User: The target is a JAB domain-containing protein from Flavobacteriaceae.

Target sequence: MKILKSRLREIQAKYKTVKDVNNACIHSSKDVANYFRRIFPVELDDRESMVVLYLNNSNTTVGYSIAGIGGITSTVVDVRLILRDGLLTGSTSMIICHNHPSGSLKPSQADLNLTKKVKTAAKVMDITLLDSLILTEDSYYSFADEGKL

Starting binder sequence: MERRLRDIARGIEDIPPAVREPARRALAALRLQAAGRVDASFRRREFAAFLEAILREVPPDEEFLRIMAFARKFHVAGLPLEERDRRRARRRGR

Co-folded model of the target and the binder:
């Protein structure tokens, strides 16, 4: 192993306001899928990630957070951080979304379990999980539309 | 407002000792905002510090969810204060 003189740097991601993305009033799963495409932190066919969108009582967005950028499997998602961000944004509802780089729209058992876990934990906080989406480059799957929520 | 803040104060005695001081600071910030002594940004910073203390000090179990539900009461108490302050700013004009 060759050691160089230069110092190693840690790369840190920071949350920031997304320039040119306005808050929106959400009316449909198609609306929210298109909204997520604008804010996802990865190319949808590259690696899996999860994004949480926080909303007020008028179904208007108030913020979002990146809950995970996983490499390979159903992501390591810390539900506690999702709940923290729900409280910090003053939200009454949320929508979660993750992508399938493979292009498959079928939810895995892990996707079902995570959606149920988030729904249950958010309810304790009086925050409603309105939907869980799977996003692919060309399409989306809505748990709410398919009766799986 | 006064009843809501008293209920919060009583609830602080029921959370773990490690997070009581951050909770008391968040409550004090609510009281200061209610009195017109600080703005919503100050109150939100103290509330964020309380949430961070919960994440750091409380194990990820049923106790965590209970304490987060208690913390939500601080947020709810802040909502009318923010609306009052926005109305006051608009009445002073631009």
């Amino acid at each position: 192993m060759k050691i160089l003189k230069s110092r190693l740097r840690e790369i840190q991601a920071k949350y920031k306001t997304v320039k040119d993305v306005n808050n929106a009033c959400i009316h449909s799963s198609k609306d929210v899928a298109n909204y997520f495409r604008r804010i996802f932190p990865v190319e949808l066919d590259d690696r899996e990630s999860m994004v949480v969108l926080y909303l007020n009582n008028s179904n208007t967005t108030v913020g979002y957070s990146i809950a995970g950028i996983g490499g390979i499997t159903s992501t390591v998602v810390d539900v506690r951080l999702i709940l923290r961000d729900g409280l910090l944004t003053g939200s009454t509802s949320m929508i979660i979304c993750h992508n399938h780089p493979s292009g498959s729209l079928k939810p895995s058992q892990a996707d079902l379990n995570l959606t149920k876990k988030v729904k249950t934990a958010a309810k304790v906080m009086d925050i409603t999980l309105l939907d869980s989406l799977i996003l692919t480059e060309d399409s989306y799957y809505s748990f709410a539309d398919e009766g799986k929520l | 407002m006064e009843r809501r803040l008293r209920d919060i104060a009583r609830g602080i005695e029921d959370i773990p000792p490690a997070v009581r001081e951050p909770a008391r600071r968040a409550l004090a910030a609510l009281r200061l905002q209610a009195a017109g002594r600080v703005d919503a940004s100050f109150r939100r910073r103290e509330f964020a510090a309380f949430l961070e203390a919960i994440l750091r000090e409380v194990p990820p179990d049923e106790e965590f969810l209970r304490i987060m539900a208690f913390a939500r009461k601080f947020h709810v108490a802040g909502l009318p204060l923010e609306e009052r302050d926005r109305r006051r700013a608009r009445r002073r004009g631009r």

Expert: All structures and effects described here come from computational prediction, not from measurement.

User: On the binder, Ala48 grazes the target's Leu88, and Phe64 rests against its Arg80. If we make Ala48Val/Phe64Glu, do we lose predicted affinity?

Expert: Yes, predicted affinity falls sharply, and no reliable binding pose emerges. Glutamate might seem a natural partner for arginine, but it removes a broad aromatic surface, while valine adds bulk near Leu88. Either could be responsible. The starting binder remains the parent sequence.

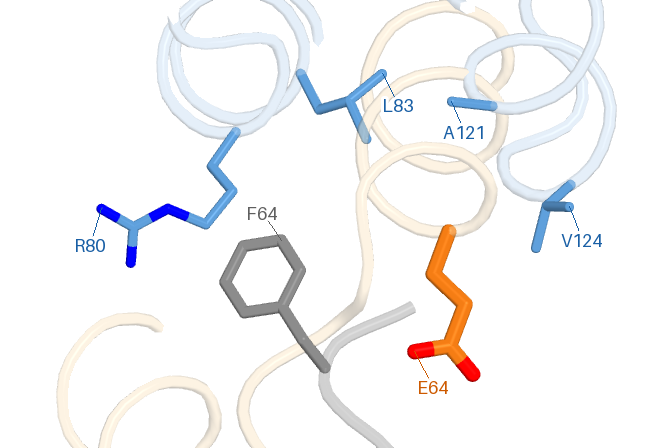
Phe64Glu overlaid on the parent's pose near Arg80, Leu83, Ala121 and Val124, with the old side chain gray, the new one orange and target residues blue. In every panel, a dashed line is a polar contact in that particular model; a bond that most other predictions lack is treated as absent in the text.

User: Binder Pro60, in a loop, only brushes target Arg80. I need a binder at least as good as the parent sequence. Does Pro60Asp clear that bar?

Expert: Yes, it is predicted to surpass it by a wide margin. The binder's Val58, Pro59 and Asp60 now make backbone hydrogen bonds to Arg80, replacing the one from Leu55, and Asp61 gains a salt bridge to it. Removing the rigid proline probably lets the loop settle around the arginine, and the added negative charge may help. This becomes the parent sequence.

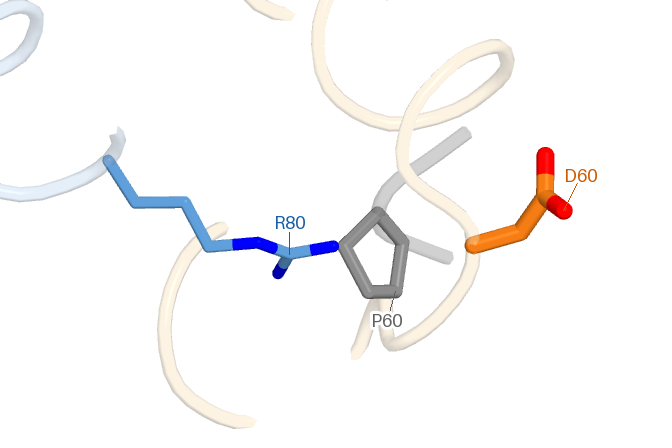
Pro60Asp beside target Arg80.

User: Leu51, in the binder's third helix, lies against target Arg84, Leu87 and Leu88. What is the net effect of Leu51Gln on binding?

Expert: A large predicted loss, with no dependable pose. A polar amide is probably a poor substitute for leucine against this largely hydrophobic patch.

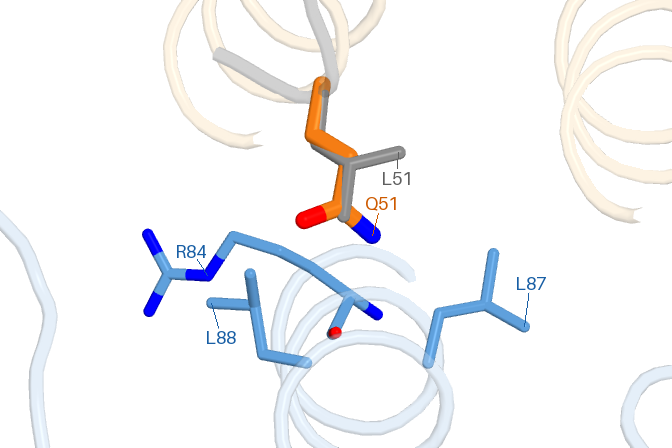
Leu51Gln overlaid on the parent's pose near target Arg84, Leu87 and Leu88.

User: Binder Pro59 hydrogen-bonds to target Arg80 through its backbone. I'm curious whether Pro59Asp leaves the target bound more firmly.

Expert: No, about as firmly, according to the prediction. Aspartate keeps the same backbone bond, which suggests that the main chain matters more here than the side chain. The parent sequence keeps Pro59.

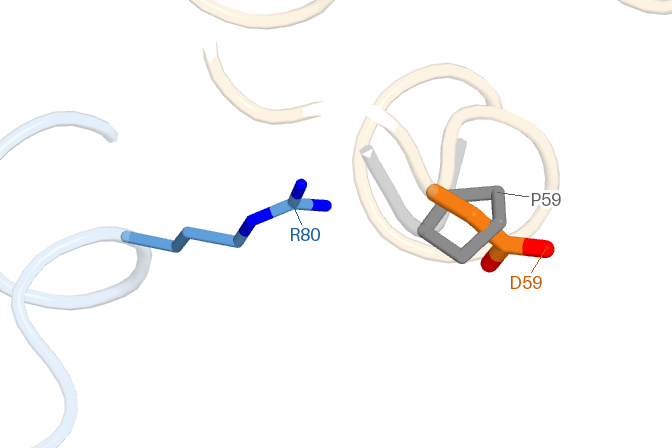
Pro59Asp beside target Arg80.

User: Leu65, in the binder's fourth helix, contacts target Ala121. Does the Leu65Tyr variant bind less well than the parent sequence?

Expert: Yes, it is predicted to bind less well. Tyrosine keeps Ala121 and reaches target Leu83, but the binder's Pro59 and Asp61 lose their bonds to Arg80. The larger ring may nudge the neighboring loop out of position.

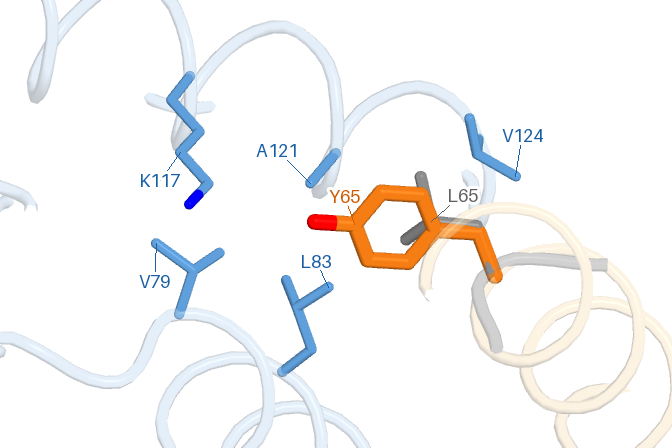
Leu65Tyr among target Val79, Leu83, Lys117, Ala121 and Val124.

User: Binder Ala71 sits at the edge of target Leu87. If we make Ala71Thr, do we lose affinity?

Expert: Yes, computed affinity drops steeply. Threonine touches Leu87 just as lightly, so the contacts don't explain it. Its branched side chain may suit the helix less well than alanine does.

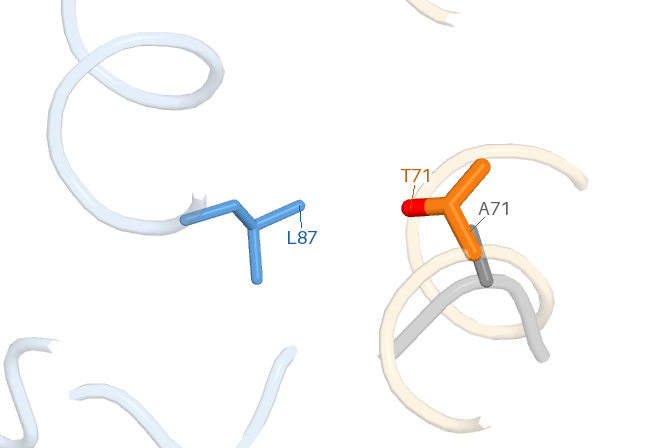
Ala71Thr beside target Leu87.

User: Binder Leu55 nestles against target Arg80, Leu81 and Arg84, while Ala69 skims Val124 and Met125. I need to at least match the parent sequence. Does Leu55Phe/Ala69Glu manage that?

Expert: No, it falls far short in the prediction and has no convincing pose. Phenylalanine may crowd the space leucine fills, or glutamate may bring an unwelcome charge to a nonpolar surface. This variant can't separate the two.

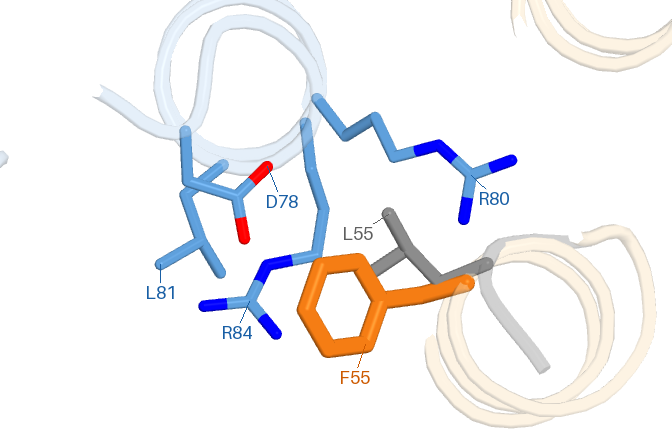
Leu55Phe near target Asp78, Arg80, Leu81 and Arg84.

User: Binder Phe47 leans on target Leu87, and Asp60 has its backbone bond to Arg80. What is the net effect of Phe47Met/Asp60Glu?

Expert: A large net loss in modelled binding, leaving the pose uncertain. Both mutations look conservative, but methionine gives up a rigid ring, and the longer glutamate could alter the loop's shape. Which matters more is unresolved.

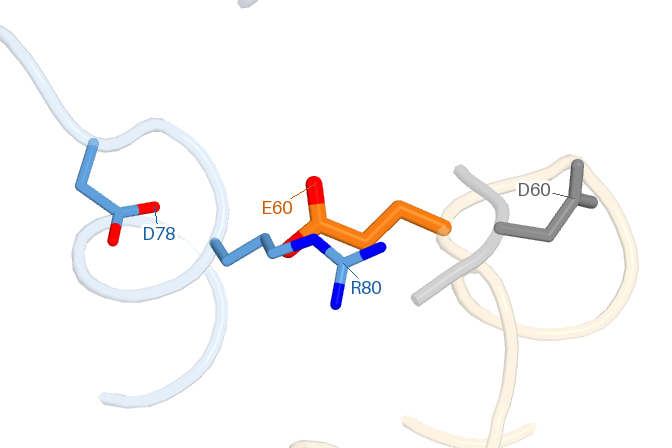
Asp60Glu overlaid on the parent's pose near target Asp78 and Arg80.

User: Binder Leu51 covers target Arg84, Leu87 and Leu88, and Leu65 meets Ala121. Would Leu51Thr/Leu65Val hold the target more firmly?

Expert: No, the prediction has it bound much less firmly. Thr51 misses Leu87, and Val65 shifts to Val124. The binder's Phe47 gains Leu88 and Leu55 regains its backbone bond to Arg80, but Asp61 loses its salt bridge and Met68 leaves Leu83. The shorter side chains probably fill the interface less well, though neither can be blamed alone.

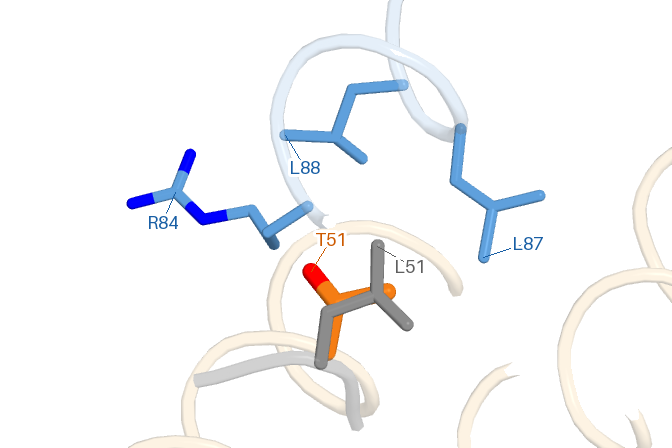
Leu51Thr near target Arg84, Leu87 and Leu88.

User: Binder Phe64 lies along target Arg80. Does the Phe64Leu variant bind less well than the parent sequence?

Expert: Yes, far less well by prediction. Leucine still touches Arg80, but the backbone bonds from the binder's Val58 and Pro59 disappear. Hydrophobicity alone seems insufficient, and the flat ring may hold the arginine where the loop can reach it.

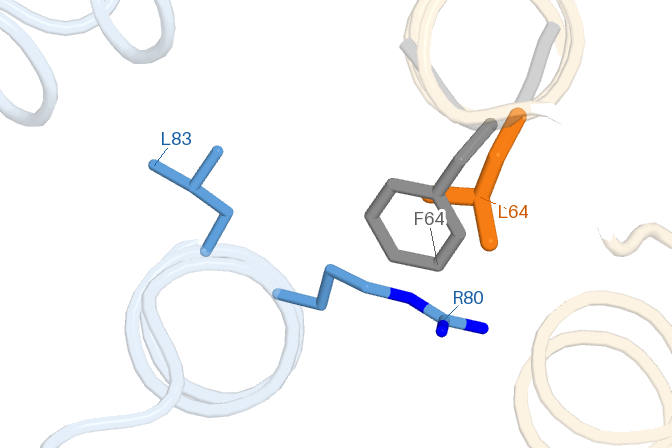
Phe64Leu beside target Arg80 and Leu83.

User: Binder Arg44 makes glancing contact with target Leu88, and Leu65 touches Ala121. If we make Arg44Tyr/Leu65Tyr, do we lose affinity?

Expert: Yes, predicted affinity falls. Tyr44 only grazes Leu88, and Tyr65 again touches Leu83 and Ala121, while the binder's Phe47 loses Leu87 and Met68 loses Leu83. Leu65Tyr alone also fares worse, so it may account for the drop, and Tyr44 offers no evident rescue.

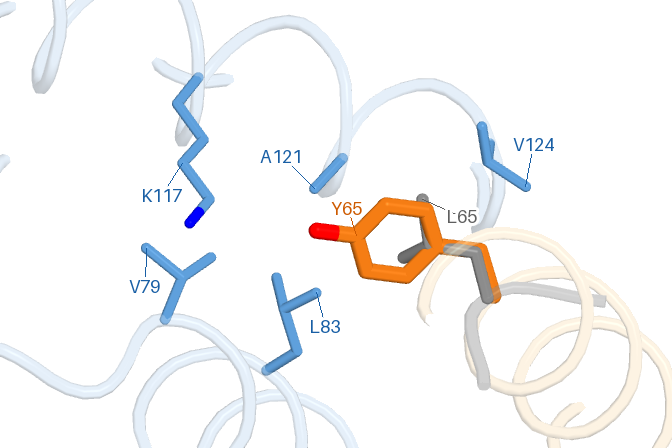
Leu65Tyr near target Val79, Leu83, Lys117, Ala121 and Val124.

User: Ala35, in the binder's second helix, has no consistent target contact, and His75, in the fourth, rests on target Gly90. I need a binder no worse than the parent sequence. Does Ala35Gly/His75Met qualify?

Expert: Yes, and it is predicted to be far better. Gly35 still makes no lasting contact, and Met75 also rests on Gly90, so the contacts don't account for the gain. Flexible, nonpolar methionine may fit that loop better, or glycine may subtly adjust the binder's fold, but neither is tested alone. Both carry forward into the parent sequence.

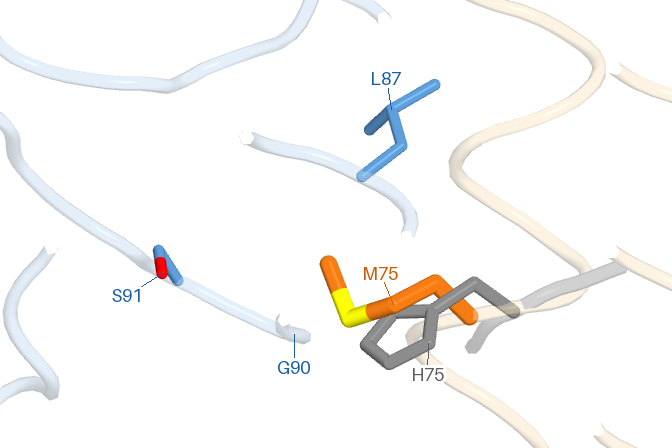
His75Met near target Leu87, Gly90 and Ser91.

User: Binder Asp61 forms a salt bridge with target Arg80, and Phe64 sits against that same arginine. What is the net effect of Asp61Gln/Phe64Tyr?

Expert: A predicted net loss. Tyr64 stays against Arg80 and hydrogen-bonds to its backbone, and binder Met68 picks up Arg84, but Gln61 merely brushes target Lys117. The binder's Val58 also loses its bond to Arg80, Arg44 its bond to the Leu88 backbone, and Leu55 its contact with Arg84. Giving up the salt bridge is a plausible cause, though tyrosine may contribute.

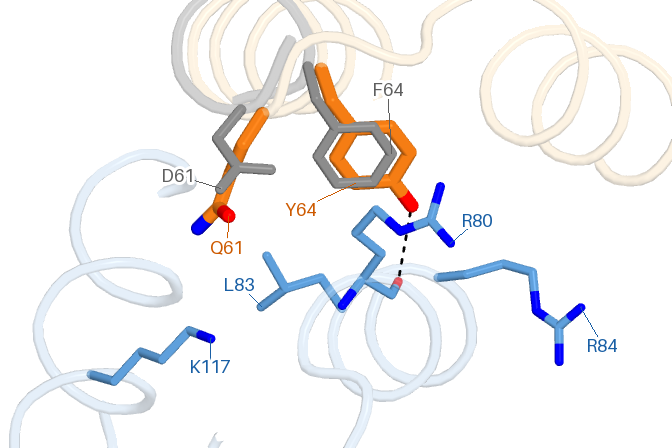
Asp61Gln/Phe64Tyr near target Arg80, Leu83, Arg84 and Lys117.

User: Binder Leu55 fits against target Arg80, Leu81 and Arg84. I'd like to know whether Leu55Trp leaves the target more firmly bound.

Expert: No, much less firmly in the model. Tryptophan retains only Leu81, while the binder's Arg44 loses its bond to Leu88 and Leu65 loses Val124. The ring is probably too bulky, consistent with the poor showing of the variant carrying Phe55.

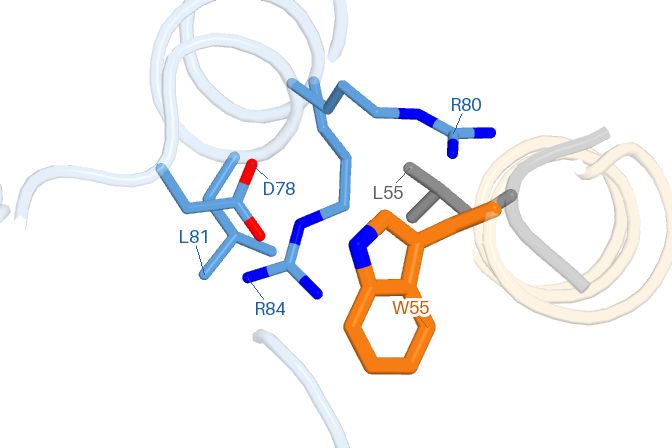
Leu55Trp near target Asp78, Arg80, Leu81 and Arg84.

User: With binder Phe64 resting on target Arg80, does the Phe64His variant bind less well than the parent sequence?

Expert: Yes, it is predicted to bind far less well, and no trustworthy pose is found. Histidine is flat but smaller and more polar. Taken with the leucine result, this suggests the site needs both an aromatic face and enough nonpolar surface.

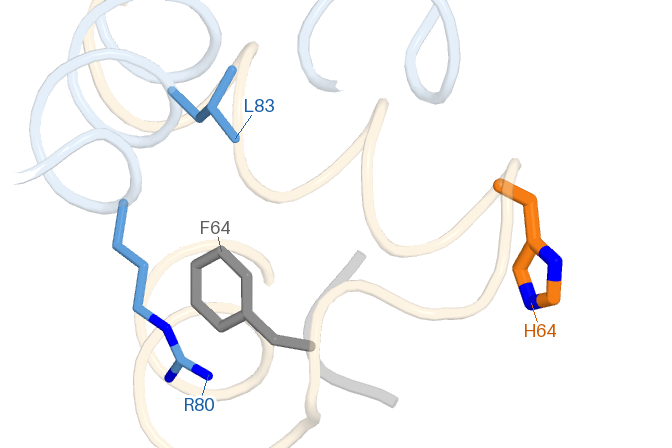
Phe64His overlaid on the parent's pose near target Arg80 and Leu83.

User: Which design comes out best, and what does this target want from a binder?

Expert: The best is Ala35Gly/Pro60Asp/His75Met, with a confidently modelled interface and far better predicted binding than the start.

Final sequence: MERRLRDIARGIEDIPPAVREPARRALAALRLQAGGRVDASFRRREFAAFLEAILREVPDDEEFLRIMAFARKFMVAGLPLEERDRRRARRRGR

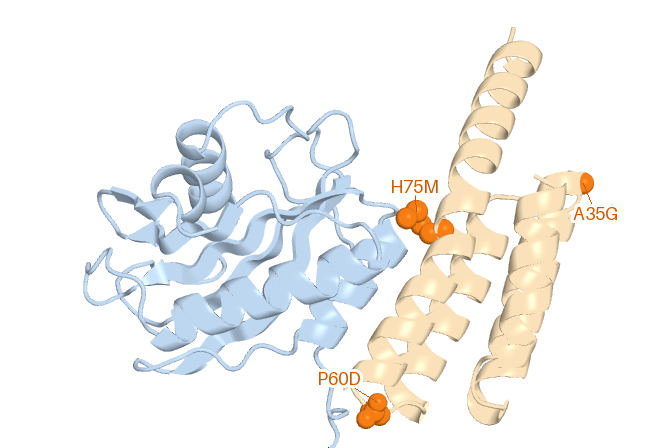
The whole final complex, with the target pale blue, the binder pale orange and side chains that differ from the start as orange spheres.

The predictions favor surrounding target Arg80 with the binder's Phe64 ring, an Asp61 salt bridge and backbone bonds from positions 58 and 59. Aspartate is preferred to proline at 60, perhaps for loop shape, since its own contact doesn't persist in the final model. Position 59 accepts either.

They also favor binder leucines at 51 and 55 against the target helix spanning Arg80 to Leu88, and at 65 against Ala121 and Val124. Met75 on target Gly90 is favored together with Gly35. The binder's Phe47 and Met68 cover Leu87, while Glu52 and Arg72 form salt bridges with target Arg84 and Asp126, though none of these is varied alone.

On the binder, the predictions argue against polar residues at 51, bulky rings at 55 or 65, leucine or histidine at 64, and threonine in place of Ala71.